User: The target is a ChrR-like cupin domain-containing protein from Verrucomicrobiota.

Target sequence: MFPYVALSKDKKWMPGPYSGVELMVLHKNEQTGGVTVLRKFAAGTTVPAHVHPQANETAFILSGEWEESGVVYSQGTCFFAPKGEQHGPHIALTEVISLTAFDGPLTVV

Starting minibinder: MGERVLVTERTIDRIIRDIARAVRRDGEVRIKAWTPEEDEVNMLLEFDPASGKYLLHWAYGNIPVVVVNADLDELLDQVMRSLLEKGASVQIL

Predicted starting complex, target first:
């Protein structure tokens, strides 16, 4: 038996500090401050280059088309951004849904 | 405690100016926002003199996000545009 189960259909999309981006929190690790979220990007959303100084980021595209450095990625793509490494800019060419895990507190620089 | 103000294209510049004035004066400012569904976002904006950067702590449902930028105007424009898009109201505490 899994000790924690979250059904995304039972959760709501929440505002984040960026235009065009909403979050759905699936799990928070109280020991590390890490979070597992779904992210929804409205079509045309541009995310500027940024850094997460306190967490590694693993992101997996569930749907839509995501442009990174001129290359378009879609469903089934996994990205990894090491703690402290700049990544972006990103462009959501369509609505994009991704699953993202941060293994520490979410700070965006 | 300021009044609760809906973020619109008409109000956003004044809200930004008021927030900027408060953090420049006091080194920090607390801001509460509400979605149209009355969900609360709690914010603390502070200046860190050691790094020369502003930190905006964005808290919703116990999940903190911290946005860091040396450019206060850029930081506030980003955050307040997100609140505008969400149809949010804000109060400077």
């Amino acid at each position: 038996m899994f000790p924690y189960v979250a059904l995304s259909k039972d959760k709501k999309w929440m505002p984040g500090p960026y235009s065009g981006v909403e979050l759905m929190v699936l799990h928070k690790n109280e020991q590390t401050g890490g979070v597992t979220v779904l992210r929804k990007f409205a079509a045309g959303t541009t995310v500027p280059a940024h850094v997460h100084p306190q967490a590694n980021e693993t992101a997996f595209i569930l749907s839509g088309e995501w442009e990174e450095s001129g290359v378009v990625y879609s469903q089934g793509t996994c990205f990894f951004a090491p703690k402290g490494e700049q990544h972006g800019p990103h462009i959501a060419l369509t609505e994009v849904i991704s699953l993202t895990a941060f293994d520490g507190p979410l700070t965006v620089v | 405690m300021g009044e609760r103000v809906l973020v619109t294209e008409r109000t956003i510049d004044r809200i930004i100016r008021d927030i900027a004035r408060a953090v420049r004066r006091d080194g920090e400012v607390r801001i509460k926002a509400w979605t149209p569904e009355e969900d609360e976002v709690n914010m603390l904006l502070e200046f860190d003199p050691a790094s020369g950067k502003y930190l905006l702590h964005w808290a919703y449902g116990n999940i903190p996000v911290v946005v860091v930028n040396a450019d206060l105007d850029e930081l506030l424009d980003q955050v307040m545009r997100s609140l505008l898009e969400k149809g949010a109201s804000v109060q400077i505490l």

Reply: All structures and binding effects discussed here are computed rather than measured.

User: Binder Trp58, on strand 3, lies against target Pro15, Gly16 and Pro17 and hydrogen-bonds to the Pro15 backbone. Predict the outcome of W58K on complex formation.

Reply: Complex formation is predicted to be disfavoured. No reliable bound arrangement emerges, probably because a flexible, charged lysine cannot replace a broad ring against this proline-rich loop. The starting design remains the current lead.

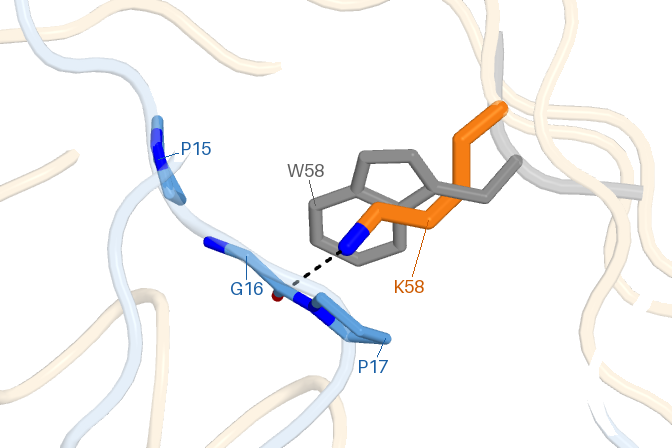
W58K beside target Pro15, Gly16 and Pro17, with the old side chain gray, the new one orange and target residues blue. These views use one predicted model apiece and draw its polar contacts as dashes; the text counts only contacts that most of the models share.

User: Binder Glu74, on helix 2, has no consistent contact with the target. In which direction does E74F push binding?

Reply: Sharply upward, in the prediction. Phe74 only grazes target Pro48, while binder Thr35 and Asp39 gain contact with target Met14 and some contacts along the same loop lapse. The ring's small footprint hardly explains so large a gain, though it may help seat the binder differently. This variant becomes the current lead.

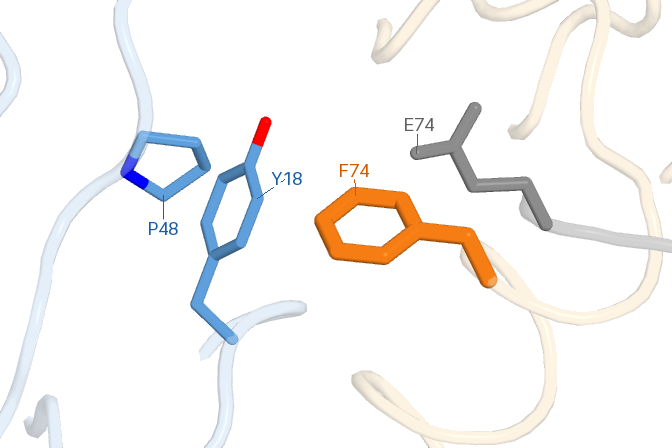
E74F with target Tyr18 and Pro48.

User: Binder Val41, on strand 2, brushes target Met14 and Pro15, and the binder's loop residue Asn62 hydrogen-bonds to target Lys28 and Glu30. Is V41I+N62T likely to make the binder stickier?

Reply: No, predicted binding is about unchanged. Ile41 rests against target Pro15, while Thr62 keeps the backbone bond to Lys28 but lacks the bond to Glu30. Small gains and losses may cancel. Neither edit is kept.

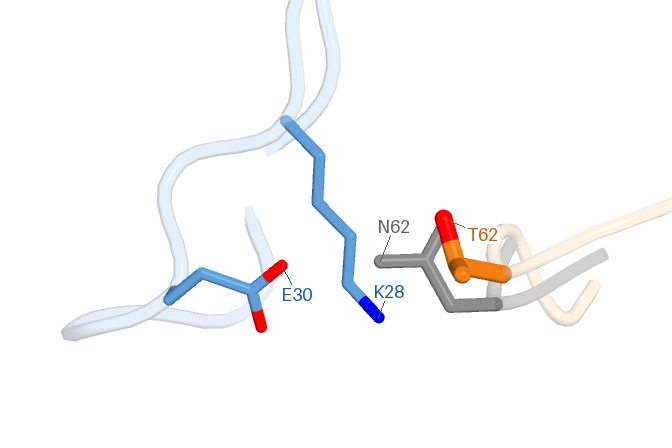
N62T with target Lys28 and Glu30.

User: On helix 2, binder Gln78 touches target Tyr18 and hydrogen-bonds to Ser19. Binder Lys86 touches target Pro15, bonds to the Trp13 backbone and forms a salt bridge with Glu22. What happens to binding if we go with Q78N+K86N?

Reply: It is predicted to get much weaker, so the current lead stays. Asn78 only skims target Pro17 through Ser19, and Asn86 retains just the Pro15 contact. Shorter side chains and the lost charge probably undo the polar links, though neither edit can be blamed alone.

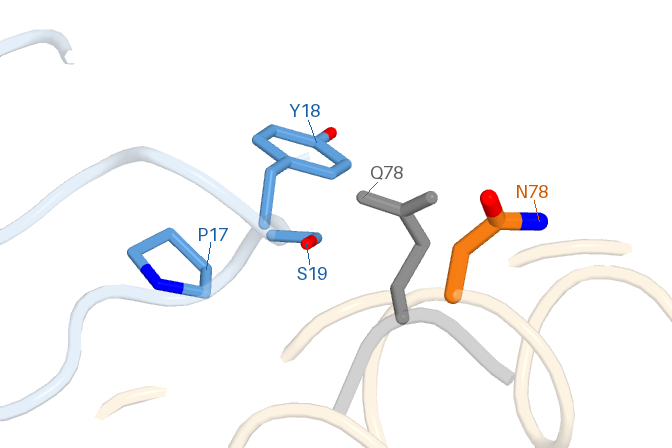
Q78N with target Pro17, Tyr18 and Ser19.

User: Binder Trp58 covers target Pro15 through Pro17, and binder Gln78 holds target Tyr18 and Ser19. Should W58E+Q78F bind worse than the current lead?

Reply: Yes, it is expected to bind far worse, and it is dropped. The model finds no dependable complex. As with W58K, a charge replacing the tryptophan ring is a plausible cause, but Phe78 may contribute too.

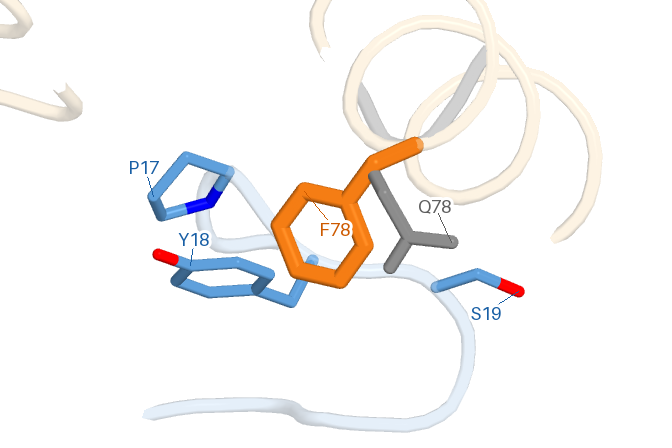
Q78F, with the variant laid onto the earlier design's pose, beside target Pro17, Tyr18 and Ser19.

User: Binder Arg81, on helix 2, just reaches target Ser19. Classify R81Q as affinity-enhancing, affinity-reducing or neutral.

Reply: Neutral, as modelled. Gln81 makes the same faint contact, which suggests that the positive charge adds little here. The edit is not carried forward.

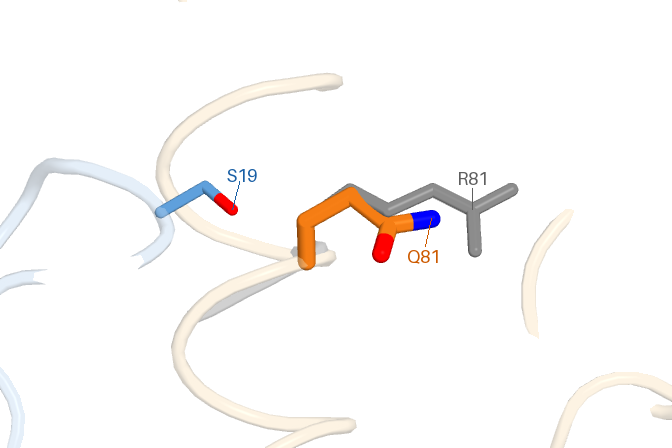
R81Q with target Ser19.

User: Binder Asp39, on strand 2, sits against target Lys12 and Met14 and forms a salt bridge with that lysine. Predict the outcome of D39G on complex formation.

Reply: Complex formation is predicted to be strongly disfavoured, so Asp39 stays. Gly39 makes no lasting contact, and binder Thr35 loses target Met14. Removing the charge pair probably matters, and glycine may also loosen the strand.

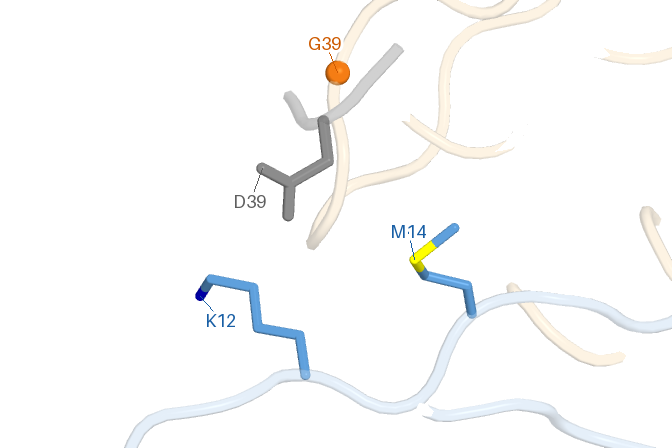
D39G with target Lys12 and Met14.

User: Binder Val68, on strand 4, pairs its backbone with target Val108 and touches Val109, while binder Gln78 engages target Tyr18 and Ser19. In which direction does V68Y+Q78Y push binding?

Reply: Steeply downward, by prediction, and neither edit is kept. The binder has no convincing placement. Bulky tyrosines could crowd the strand pairing, the target loop or both, but there are no reliable contacts to settle it.

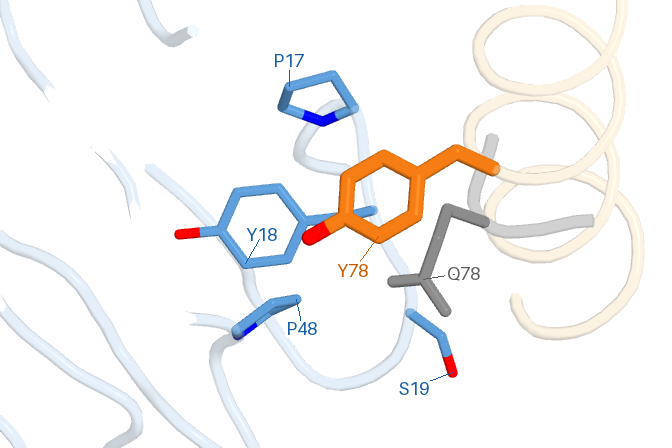
Q78Y with target Pro17, Tyr18, Ser19 and Pro48.

User: Binder Ser82, on helix 2, hydrogen-bonds to the backbone of target Gly16. Is S82L likely to make the binder stickier?

Reply: No, it is predicted to be far less sticky, with no well-defined complex. Leucine lacks the hydroxyl and is probably too large for a spot where the helix meets the target loop so closely. Ser82 stays.

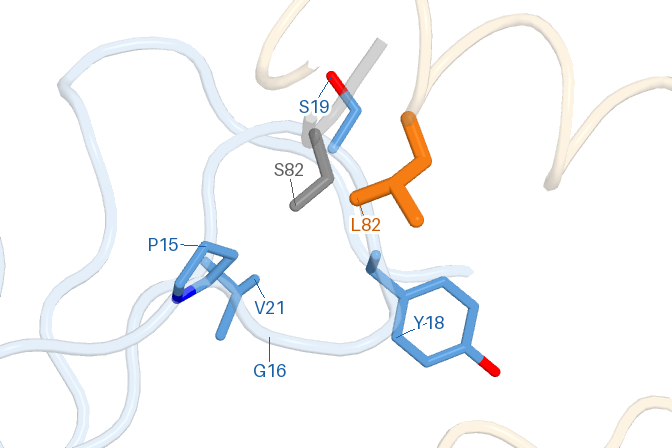
S82L with target Pro15, Gly16, Tyr18, Ser19 and Val21.

User: Binder Tyr60, on strand 3, leans on target Met14. Binder Val66, on strand 4, makes backbone bonds with target Leu106 and Val108 and touches Thr107. What happens to binding with Y60I+V66T?

Reply: Predicted binding improves, and this becomes the current lead. Both new residues preserve the old contacts, and binder Val41 settles against target Pro15. Isoleucine may fit the methionine more neatly, and threonine keeps a strand-friendly branched shape while adding polarity beside Thr107. The edits arrive together, so neither gets sole credit.

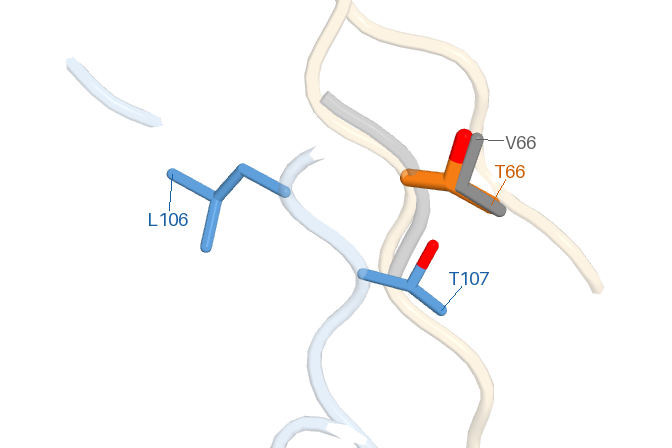
V66T with target Leu106 and Thr107.

User: Binder Ser82 still bonds to the target's Gly16 backbone. Should S82M bind worse than the current lead?

Reply: Yes, far worse in the prediction, so it is set aside. Met82 touches target Pro15, but the Gly16 bond disappears, and binder Thr35 and Asp39 lose packing against the same loop. Together with S82L, this suggests that even a flexible hydrophobic side chain cannot replace the small polar one.

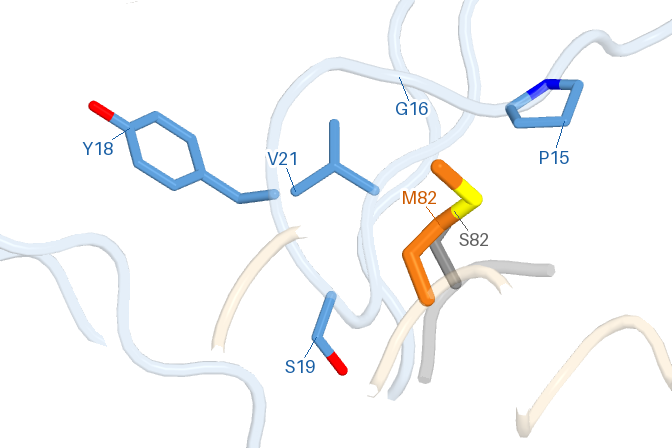
S82M with target Pro15, Gly16, Tyr18, Ser19 and Val21.

User: Binder Leu56, on strand 3, has only marginal contact with target Pro17. How would you classify the effect of L56T on affinity?

Reply: It is computed to be neutral. Thr56 has no persistent target contact, while binder Val65 picks up target Pro17. Position 56 appears peripheral, and the current lead is unchanged.

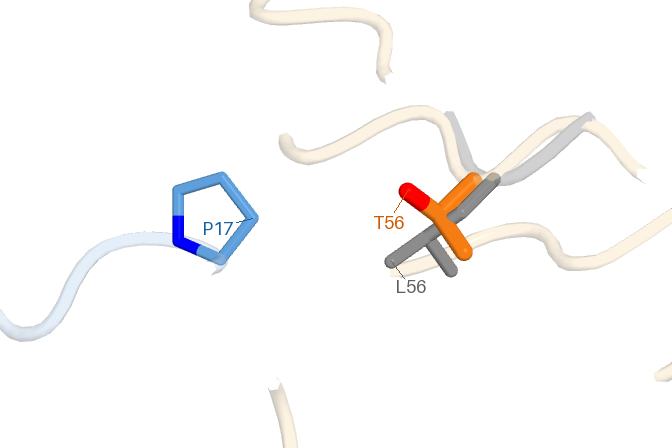
L56T with target Pro17.

User: Binder Asp39 pairs its charge with target Lys12 and touches Met14. Predict the outcome of D39E on complex formation.

Reply: It is predicted to leave complex formation essentially unaffected. Glu39 keeps both the salt bridge and the packing, so the acidic group seems to matter more than its exact reach. The current lead retains Asp39.

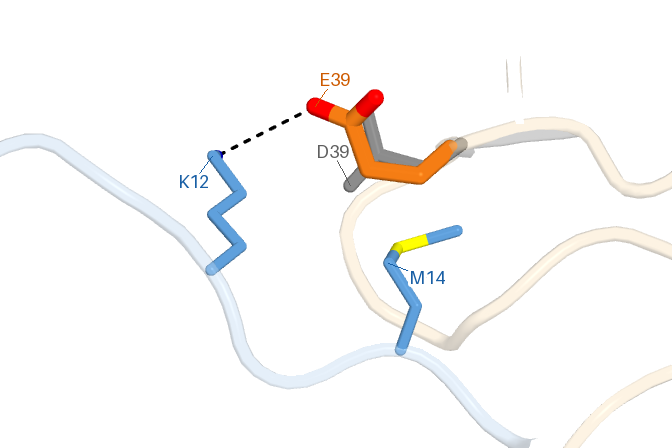
D39E with target Lys12 and Met14.

User: Binder Glu85, on helix 2, hydrogen-bonds to target Ser19 and the Gly20 backbone, while binder Asp39 holds target Lys12 and Met14. In which direction does D39I+E85Y push binding?

Reply: Far downward, as modelled, and the variant is dropped. Ile39 loses steady contact, and Tyr85 lies against target Pro15 without the former hydrogen bonds. Losing the salt bridge fits the D39G result, but the share due to Tyr85 is unresolved.

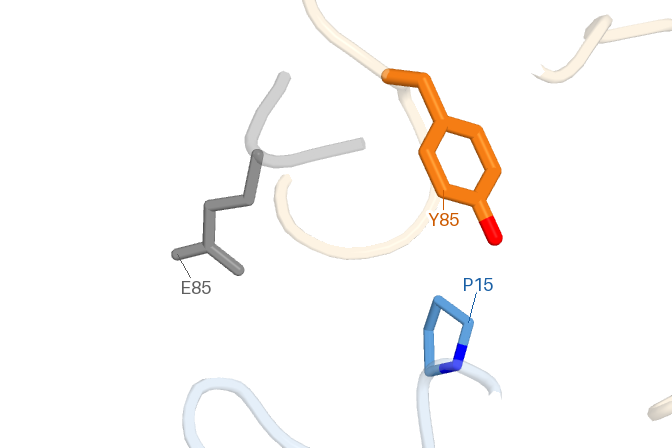
E85Y beside target Pro15, with the old binder laid onto the new pose.

User: Binder Phe74 now rests on target Pro48. Is F74S likely to make the binder stickier?

Reply: No, it is expected to be much less sticky, so Phe74 stays. Ser74 makes no stable contact, and binder Gln78 trades its bonds to target Ser19 for a bond to the Pro17 backbone. With both glutamate and serine faring poorly, the ring plausibly helps position helix 2 along the target loop.

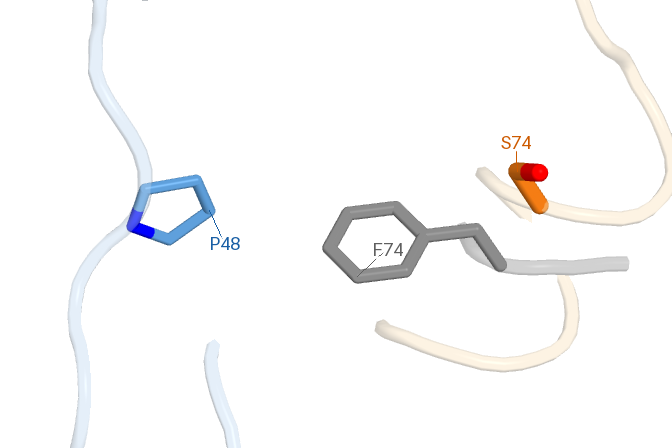
F74S with target Pro48.

User: Binder Val79, on helix 2, presses against target Pro17. What happens to binding if we go with V79A?

Reply: It improves in the prediction, making this the current lead. Ala79 only brushes Pro17, but binder Val65 now meets that proline, and binder Ile60 reaches target Leu23. A smaller side chain may let the binder's sheet settle closer.

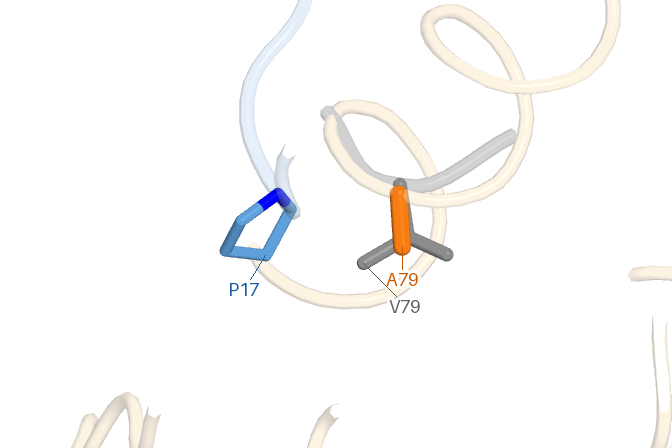
V79A with target Pro17.

User: Binder Val65, on strand 4, touches target Pro17 and Leu106, and binder Gln78 still engages target Tyr18 and Ser19. Should V65D+Q78N bind worse than the current lead?

Reply: Yes, predicted binding is far worse, and neither edit is kept. Asp65 has the same neighbours, while Asn78 keeps the Ser19 bonds but loses Tyr18. A charge amid nonpolar residues is probably costly, although Q78N also appears in an earlier poor variant and may share the blame.

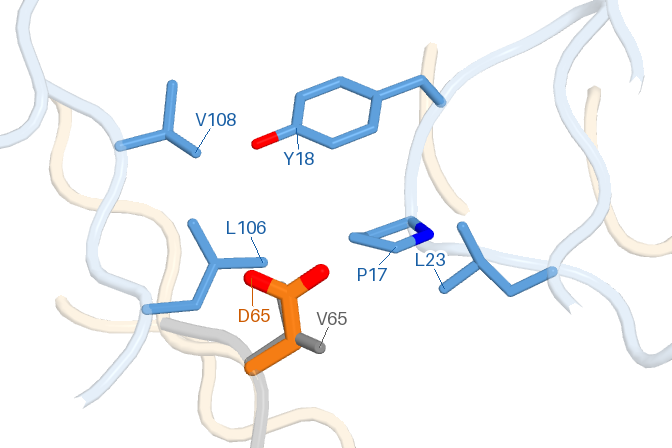
V65D with target Pro17, Tyr18, Leu23, Leu106 and Val108.

User: Binder Glu85 lies against target Ser19 and hydrogen-bonds to it and to the Gly20 backbone. Classify E85Q as affinity-enhancing, affinity-reducing or neutral.

Reply: Neutral, by prediction. Gln85 loses some packing but preserves the hydrogen bonds, suggesting that the negative charge is dispensable. The current lead keeps Glu85.

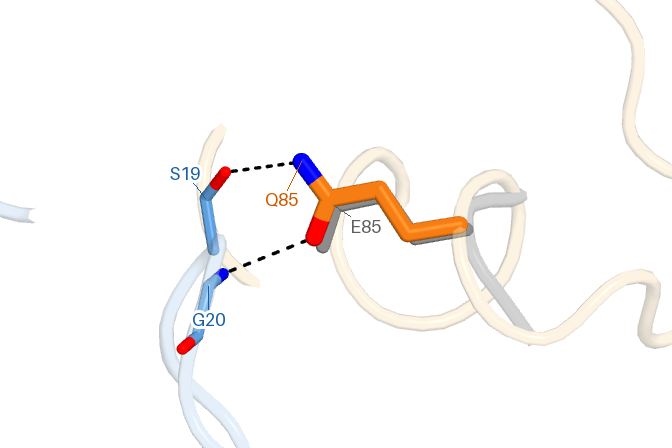
E85Q with target Ser19 and Gly20.

User: Which design comes out best overall?

Reply: The one carrying E74F+Y60I+V66T+V79A. It is predicted to bind far better than the start, with a confidently modelled interface.

Final sequence: MGERVLVTERTIDRIIRDIARAVRRDGEVRIKAWTPEEDEVNMLLEFDPASGKYLLHWAIGNIPVTVVNADLDFLLDQAMRSLLEKGASVQIL

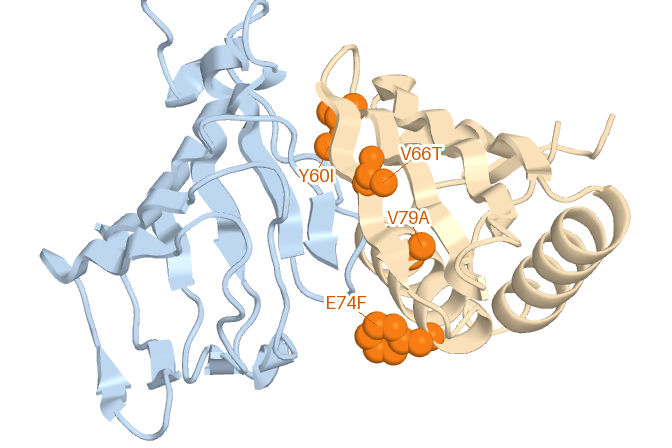
The whole final complex, with the target pale blue, the binder pale orange and side chains that differ from the start as orange spheres.

User: What does this target want from a binder?

Reply: The predictions favour a close fit around the target loop from Lys12 to Gly20. On the binder's sheet, that means aromatic Trp58 over the prolines and an acidic residue at 39 facing target Lys12. Binder strand 4 pairs with the backbone of target Leu106 and Val108 through Thr66 and Val68, with nonpolar Ile63 and Val65 alongside. Binder Ile60 and Thr66 are favoured as a pair.

On binder helix 2, the predictions favour phenylalanine at 74, a small alanine at 79 and a hydrogen-bonding serine at 82. Gln78, Lys86 and either glutamate or glutamine at 85 supply further polar links, though 78 and 86 are only changed alongside other edits. Positions 41, 56, 62 and 81 tolerate the substitutions tried.

The predictions argue against a charge at binder position 58, bulky hydrophobic residues at 82, and losing the acid at 39 or the ring at 74. Less certainly, they disfavour a charge at 65 and large aromatics at 68, 78 or 85.